# Minibinder design against small ribosomal subunit protein uS9

Target, uS9: MERIHATGRRKKSIARLFISKGKSEININSKSFEEYFPTAVSQFKLLQPLNLTNNLDQYSININVVGGGVNGQVEAIRLALAKALCVLNEENRKILKPDGLLTRDSRNVERKKYGRKKARKKFQFSKR

Starting binder: NSLLKRLRRIFAEIIRLELEALEEAEGEEDEEEEEEEGEDLEERREEIVELMRLMRSQLRAVKERGDESHAKIMIRFARRILARQ

The predicted pose of the binder on its target:
């Protein structure tokens, strides 16, 4: 399999991603993804496209990411990865699209943090 | 399938540890907190909720589309994540 190159952008973050066959690993800016993103949320976000498509541990994935904060970078990488997986197998598109992994705006549903009120918290009142 | 049950157990342990840490922070009220202590707790709470959603999605993918080798791989990743906590 040739190397597959994809890019993703989210807010101010730009990710360039390369997938090839080889020893299975995920590297971000020359570090493992666990070293680069130490939180469980970030790590699970990164794994989501691979797990949804059953492509974990099959590819050597190298990522260069610049700009933005942690959340923007994680999401830019996730978008780049989802695009690359669609290039690998177009059937992945129907698996990835419903979860919003192929759009730059991860808030493509009608709300933007509106589930915050479901926990019955007021922003500045906070007794719960 | 025993592999899926094992994966589910590891995910539950990760969530349990995150919830215990959040409960300790909420119950203790860190006096050394500066100015964004309330936002930090809210953000941590939101992160736990998102983690649960991601875990549910990943469990579904392993159950529906994964074979035995994919389940073993996901278990390995989840154990690495658990070990870093």
């Amino acid at each position: 399999m040739e190397r597959i190159h994809a890019t993703g952008r989210r807010k101010k973050s730009i990710a360039r991603l390369f997938i090839s066959k080889g020893k299975s690993e995920i590297n971000i800016n020359s570090k493992s993804f666990e070293e680069y993103f130490p939180t469980a949320v970030s790590q699970f976000k990164l794994l989501q496209p691979l797990n949804l498509t059953n492509n974990l541990d099959q590819y050597s994935i190298n990522i260069n990411v610049v700009g933005g904060g942690v959340n923007g970078q994680v999401e830019a990488i996730r978008l780049a990865l989802a695009k690359a997986l669609c290039v690998l197998n177009e059937e992945n598109r129907k698996i990835l699209k419903p979860d919003g992994l192929l759009t730059r705006d991860s808030r493509n549903v009608e709300r933007k943090k509106y589930g915050r009120k479901k926990a019955r918290k007021k922003f500045q009142f906070s007794k719960r | 399938n025993s592999l899926l049950k094992r994966l589910r157990r590891i995910f539950a342990e990760i969530i349990r540890l995150e919830l215990e840490a959040l409960e300790e922070a909420e119950g203790e009220e860190d006096e050394e907190e500066e100015e964004e202590e309330g936002e930090d707790l809210e953000e941590r709470r939101e992160e736990i909720v998102e983690l649960m959603r991601l875990m549910r999605s990943q469990l579904r993918a392993v159950k529906e589309r994964g074979d035995e080798s994919h389940a073993k791989i996901m278990i390995r990743f989840a154990r690495r994540i658990l070990a870093r906590q």

All structures and outcomes here came from computer prediction, and real binding may differ.

Step 1. E46D/A61Q altered binder helix 2, where Glu46 grazed target Arg116 and Ala61 rested against target Asn51 and Leu52. The result was a looser predicted binder than the starting design. Asp46 formed a salt bridge with target Lys112, but Gln61 made only glancing contact, and binder Gln58 lost its hydrogen bonds to target Phe44 and Asn51. Glutamine may have been too long for the space alanine filled.

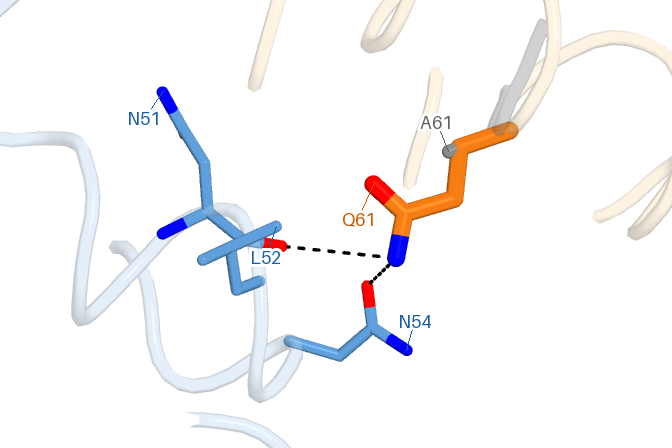
A61Q near target Asn51 and Leu52, with the old binder laid onto the new pose (old side chain gray, new orange, target blue). The close-ups each come from a single predicted structure, whose polar contacts are dashed; some don't hold up in repeat predictions, and the text doesn't count them.

Step 2. R60K/R80I replaced binder Arg60, which brushed target Asp99, and Arg80, which formed a salt bridge with target Glu34. With both applied, predicted binding went down. Lys60 made no lasting contact, Ile80 lay against Glu34 without balancing its charge, and binder Gln58 again lost its hydrogen bonds. The missing charge pair was a plausible cause.

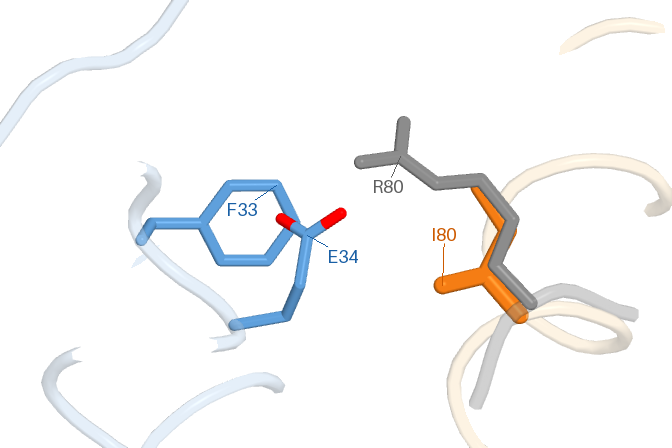
R80I beside target Phe33 and Glu34.

Step 3. R45Y/V62N changed helix 2 at Arg45, which had no regular target partner, and Val62, which lightly touched target Asn51. Predicted affinity fell far below that of the starting design. The variant could not be placed reliably on the target, so no contacts explained the drop. Losing a hydrophobic valine might have unsettled the binder's fold.

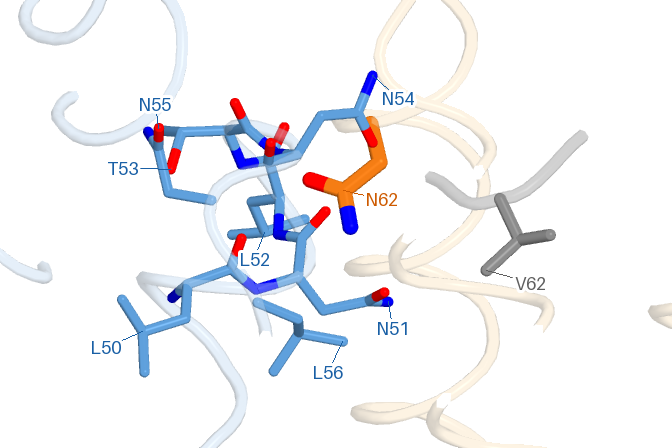
V62N near target Asn51 and Leu52, with the variant laid onto the earlier pose.

Step 4. E46S/F77I replaced binder Glu46, at the edge of target Arg116, and Phe77, whose ring on helix 3 lay against target Phe33, Leu47 and Leu56. This binder was expected to bind less avidly than the starting design. Ser46 had no partner, and Ile77 reached only Leu56. The smaller side chain probably left this hydrophobic patch underfilled, despite new hydrogen bonds nearby.

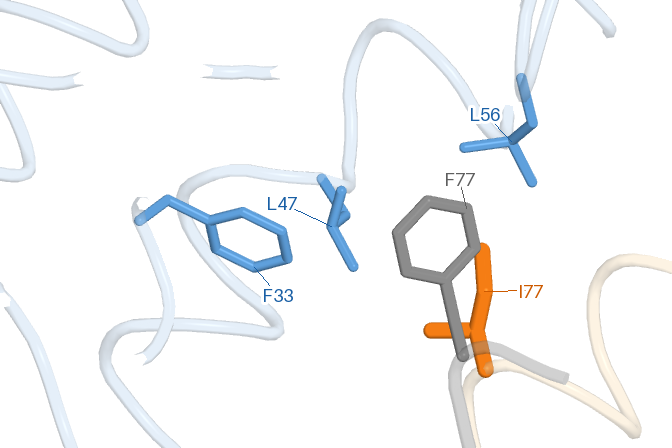
F77I with target Phe33, Leu47 and Leu56.

Step 5. R84P changed the end of helix 3, where Arg84 leaned on target Glu34. Binding was expected to decrease relative to the starting design. Pro84 made no sustained contact. Proline lacks both a positive charge and a backbone NH, so it may have weakened attraction to this acidic edge or frayed the helix.

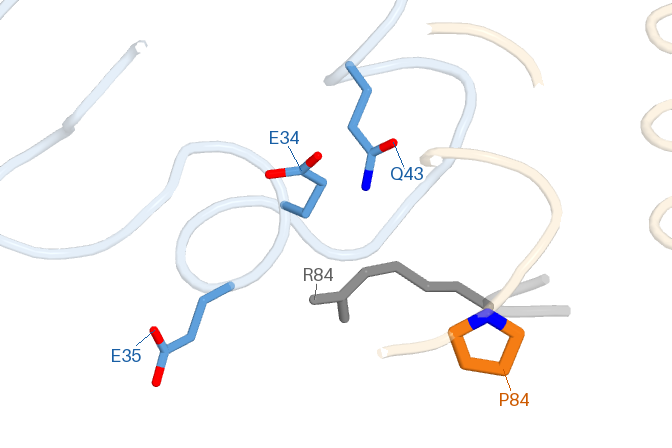
R84P near target Glu34, Glu35 and Gln43.

Step 6. I73A shortened a helix 3 side chain that sat against target Leu56 and Asp57. The binder became much tighter in the prediction and took over as the best design so far. Ala73 kept both neighbours, binder His70 gained a hydrogen bond to the backbone of target Asn51, and binder Arg65 reached target Asn54. Removing bulk likely let the helix settle better against this target loop.

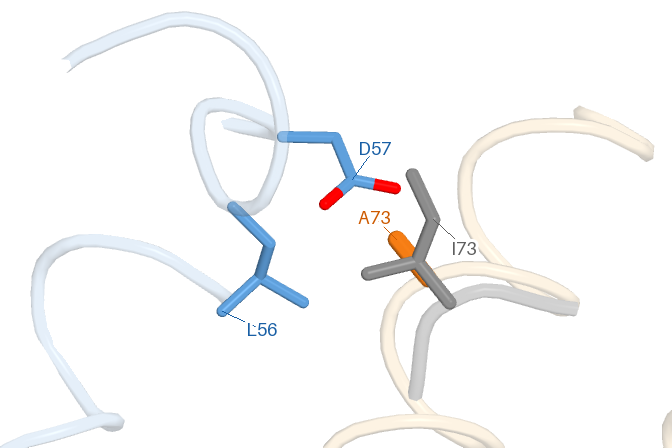
I73A against target Leu56 and Asp57.

Step 7. E46G/H70N replaced binder Glu46, now free of the target, and His70, which hydrogen-bonded to target Asn51 and touched Asn54. The variant was modelled as a looser binder than the best design so far. Gly46 stayed free, while Asn70 hydrogen-bonded to target Asn54 and the backbone of Asn51, Asn55 and Leu56. Losses elsewhere may have outweighed this: binder Ile14 left target Phe44, and binder Gln58 lost contact with target Gln48 and its backbone bond to Asn51.

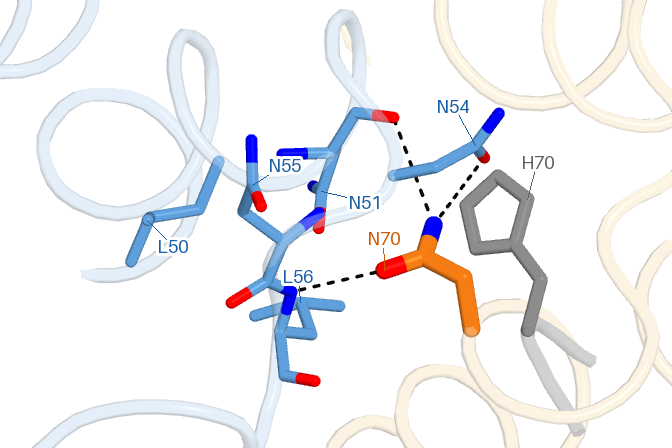
H70N among target Asn51, Asn54, Asn55 and Leu56.

Step 8. H70N/M74L paired the same histidine change with one at binder Met74, which touched target Phe44, Asn51 and Leu56. Predicted binding went down. Asn70 again bonded along the loop, but Leu74 did not reach Phe44, and binder Arg65 lost its bond to the backbone of target Leu52. Branched leucine may have fitted less well than long, flexible methionine.

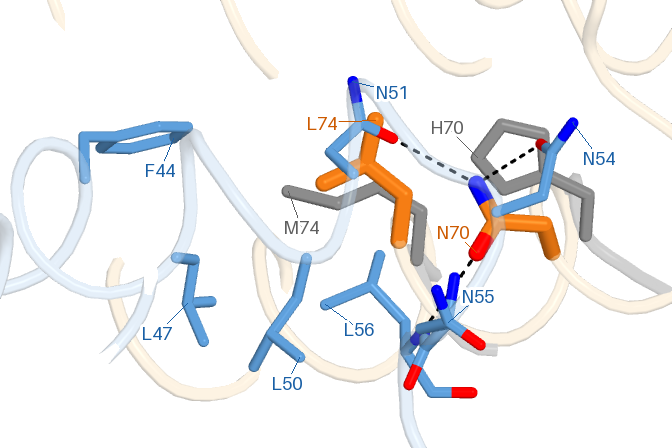
H70N/M74L with target Phe44, Asn51, Asn54 and Leu56.

Step 9. Q58I/H70N combined the change at His70 with one at binder Gln58, which hydrogen-bonded to the backbone of target Phe44 and touched Gln48 and Asn51. Predicted affinity was raised, making this the best design so far. Ile58 lay against Phe44 and kept the backbone bond to Asn51, Asn70 formed its loop network, and binder Met74 reached target Leu47. Since H70N had also appeared in weaker variants, hydrophobic contact at 58 may have made the difference, alone or together with Asn70.

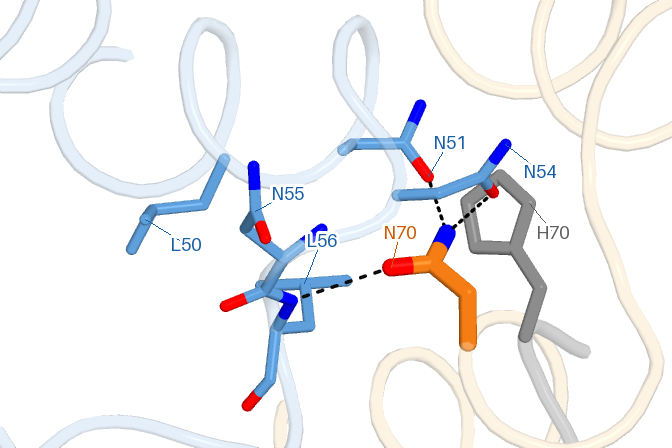
H70N beside target Asn51, Asn54, Asn55 and Leu56.

Step 10. L54V/F77Y changed binder Leu54, which met target Phe44, Lys45 and Gln48, and Phe77, on the patch of target Phe33, Leu47 and Leu56. This binder was expected to bind more avidly and became the best design so far. The pose shifted, both residues kept their partners, and Tyr77 added a hydrogen bond to target Asp57. Binder Ser57 bonded to target Gln48, though binder Glu50 approached the like-charged target Glu75. Tyrosine plausibly suited a hydrophobic patch with an acidic rim, but its share could not be separated from valine's.

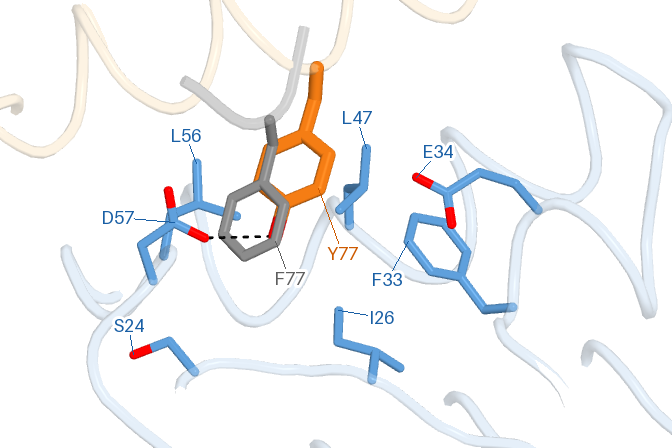
F77Y with target Phe33, Leu47, Leu56 and Asp57.

Step 11. G38E/D67T changed Gly38, which lay off the interface in helix 2, and binder loop residue Asp67, which touched target Asn54 and bonded to it through its own backbone. Binding was expected to stay about level with the best design so far, which was retained. Glu38 found no partner, and Thr67 kept the same contacts. Binder Arg84 slipped off target Glu34 at no evident cost.

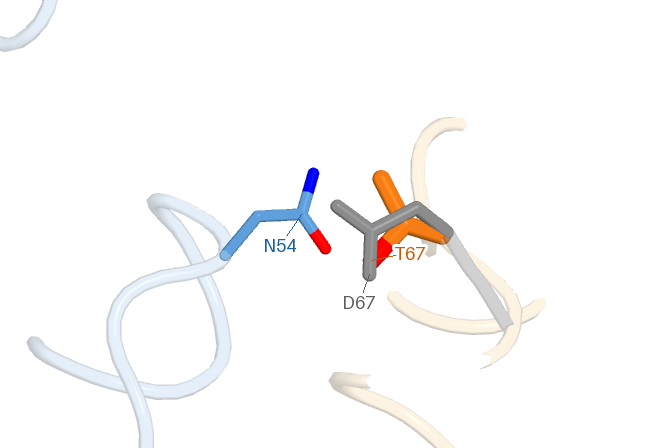
D67T beside target Asn54.

Step 12. E46G was tried alone, at a helix 2 position with no stable target contact. The binder became neither clearly tighter nor weaker in the prediction. Gly46 also touched nothing, hinting that it had not caused the drop in step 7, although the surrounding design had changed.

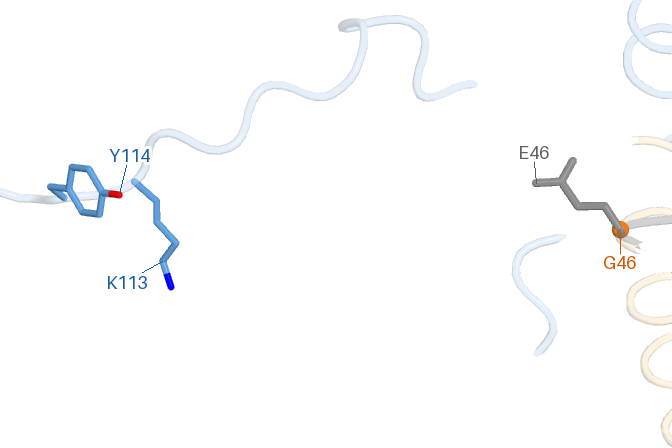
E46G near target Lys113 and Tyr114.

Step 13. E33G/G38E changed binder loop residue Glu33 and helix residue Gly38, both clear of the target. The result was modelled as about as tight as the best design so far. Neither new residue engaged the target, which likely explained the tie.

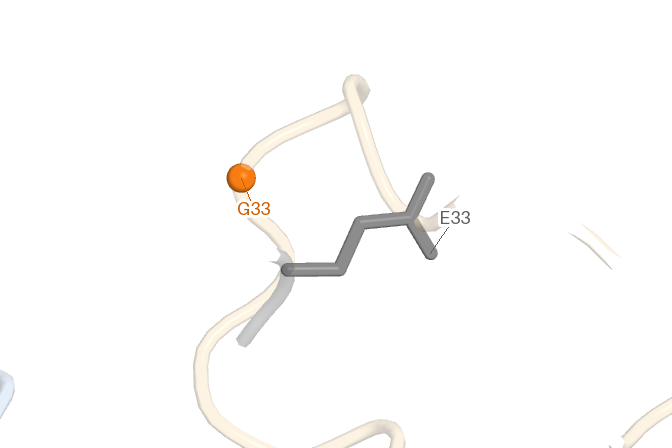
E33G, with the old binder laid onto the new pose and no target residue close enough to draw.

Step 14. D30E lengthened an acidic side chain in the same binder loop, away from the interface. Predicted binding stayed essentially flat. The pose shifted, but Glu30 kept the same charge and stayed out of contact.

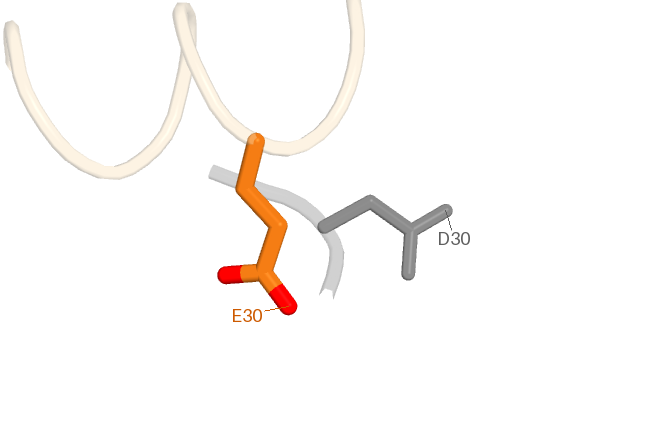
D30E, with no target residue close enough to draw.

Step 15. E46G/D67T joined the changes at the unengaged binder Glu46 and at Asp67, next to target Asn54. Predicted affinity was neither noticeably raised nor lowered. Gly46 remained free and Thr67 preserved the Asn54 contacts, as each had before.

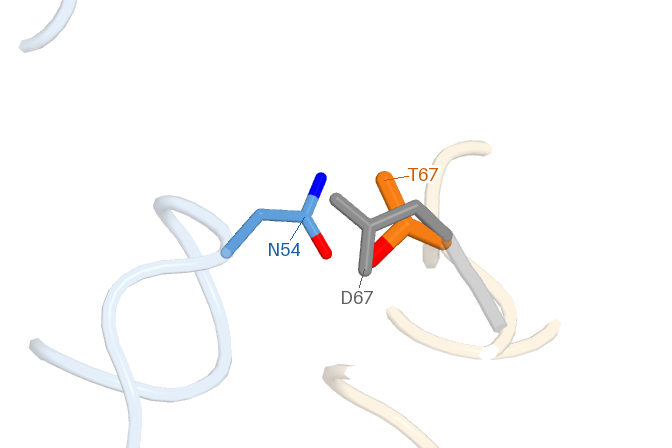
D67T next to target Asn54.

Step 16. A25L enlarged a helix 1 residue that had no target partner. This binder was expected to bind about as avidly as the best design so far. Leu25 also missed the target, so its extra hydrophobic surface apparently went unused.

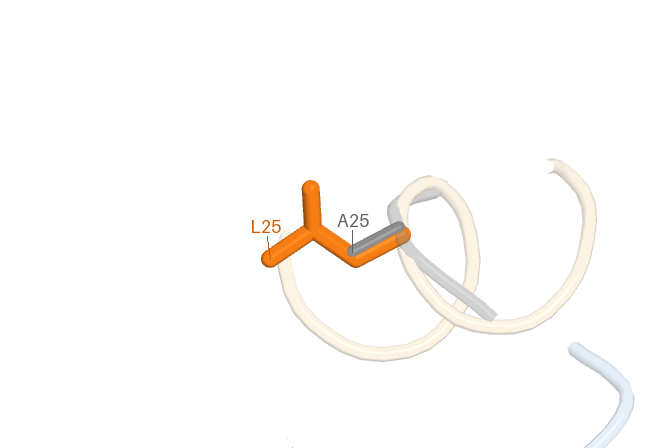
A25L, with the old binder laid onto the new pose and no target residue within drawing range.

Step 17. D67T was tried alone, isolating the binder aspartate that adjoined target Asn54. Binding was expected to stay roughly level. Thr67 held the same hydrogen bond, which came from its backbone and so probably did not need an acidic side chain.

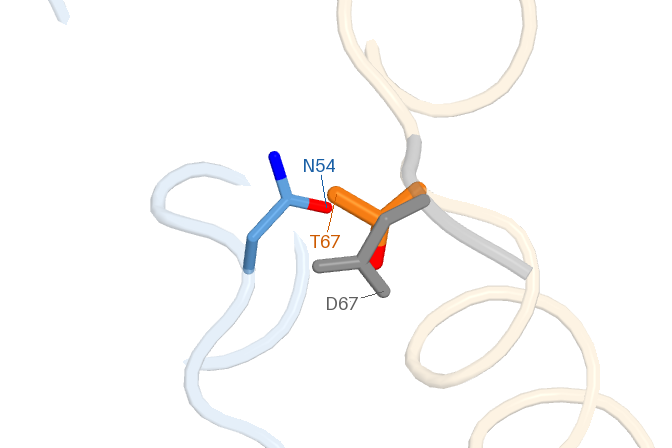
D67T with target Asn54.

Step 18. E34S/D67T changed the binder's Glu34, a loop residue off the interface, along with Asp67 beside target Asn54. The modelled binder became no tighter or weaker to any clear degree. Ser34 found no partner and Thr67 behaved as before, again suggesting that both positions were tolerant.

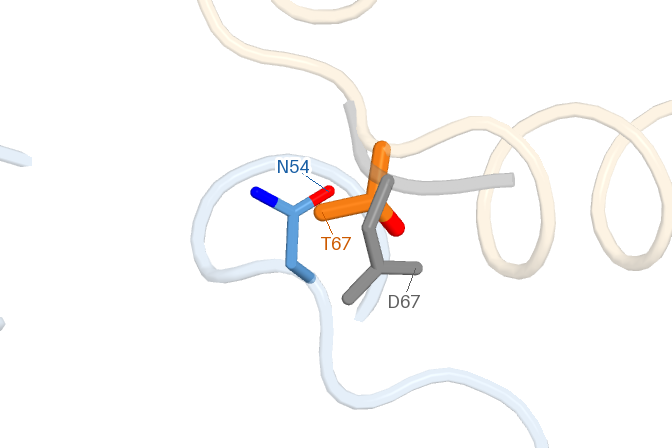
D67T against target Asn54.

Step 19. S69R replaced a helix 3 serine that no longer made regular target contact. The variant was predicted to be about as tight as the best design so far and was not kept. Arg69 bonded to the backbone of target Asn54 and Leu56 and touched target Gln58. However, binder Ser57 lost its bond to target Asp99 and binder Ile58 its side-chain contact with target Asn51, so gains and losses may have cancelled.

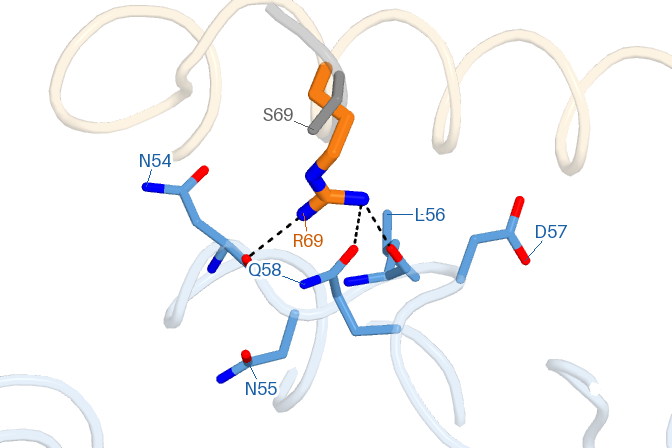
S69R near target Asn54, Leu56 and Gln58.

The best design overall came from step 10, carried L54V/Q58I/H70N/I73A/F77Y, and was predicted to bind far better than the start.

Final binder: NSLLKRLRRIFAEIIRLELEALEEAEGEEDEEEEEEEGEDLEERREEIVELMRVMRSILRAVKERGDESNAKAMIRYARRILARQ

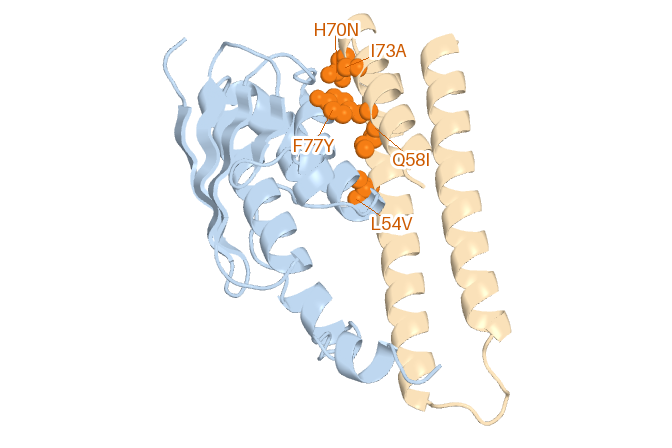
The final complex, with the target pale blue, the binder pale orange and the changed side chains as orange spheres.

The predictions favored a hydrophobic face around target Phe44, supplied by binder Phe11, Ile14, Leu51, Val54, Met55, Ile58, Met74, Ala78 and Ile81. At the target's Asn51 to Asp57 stretch, they favored small side chains at binder 61 and especially 73, with a hydrogen-bonding residue at 70, where asparagine prevailed only alongside Ile58. Binder position 77 suited an aromatic ring over target Phe33, Leu47 and Leu56, with tyrosine also reaching Asp57. Around the rim, binder Arg60, Arg76 and Arg80 paired with target Asp99, Asp57 and Glu34, and binder Glu50 with target Lys45.

In the binder, the predictions argued against bulk at 73 and proline at 84. Less certainly, because they were tested in pairs, they disfavored A61Q, M74L, F77I, R80I and, most sharply, R45Y/V62N. Changes at binder positions 25, 30, 33, 34, 38, 67 and 69, and E46G alone, made little predicted difference.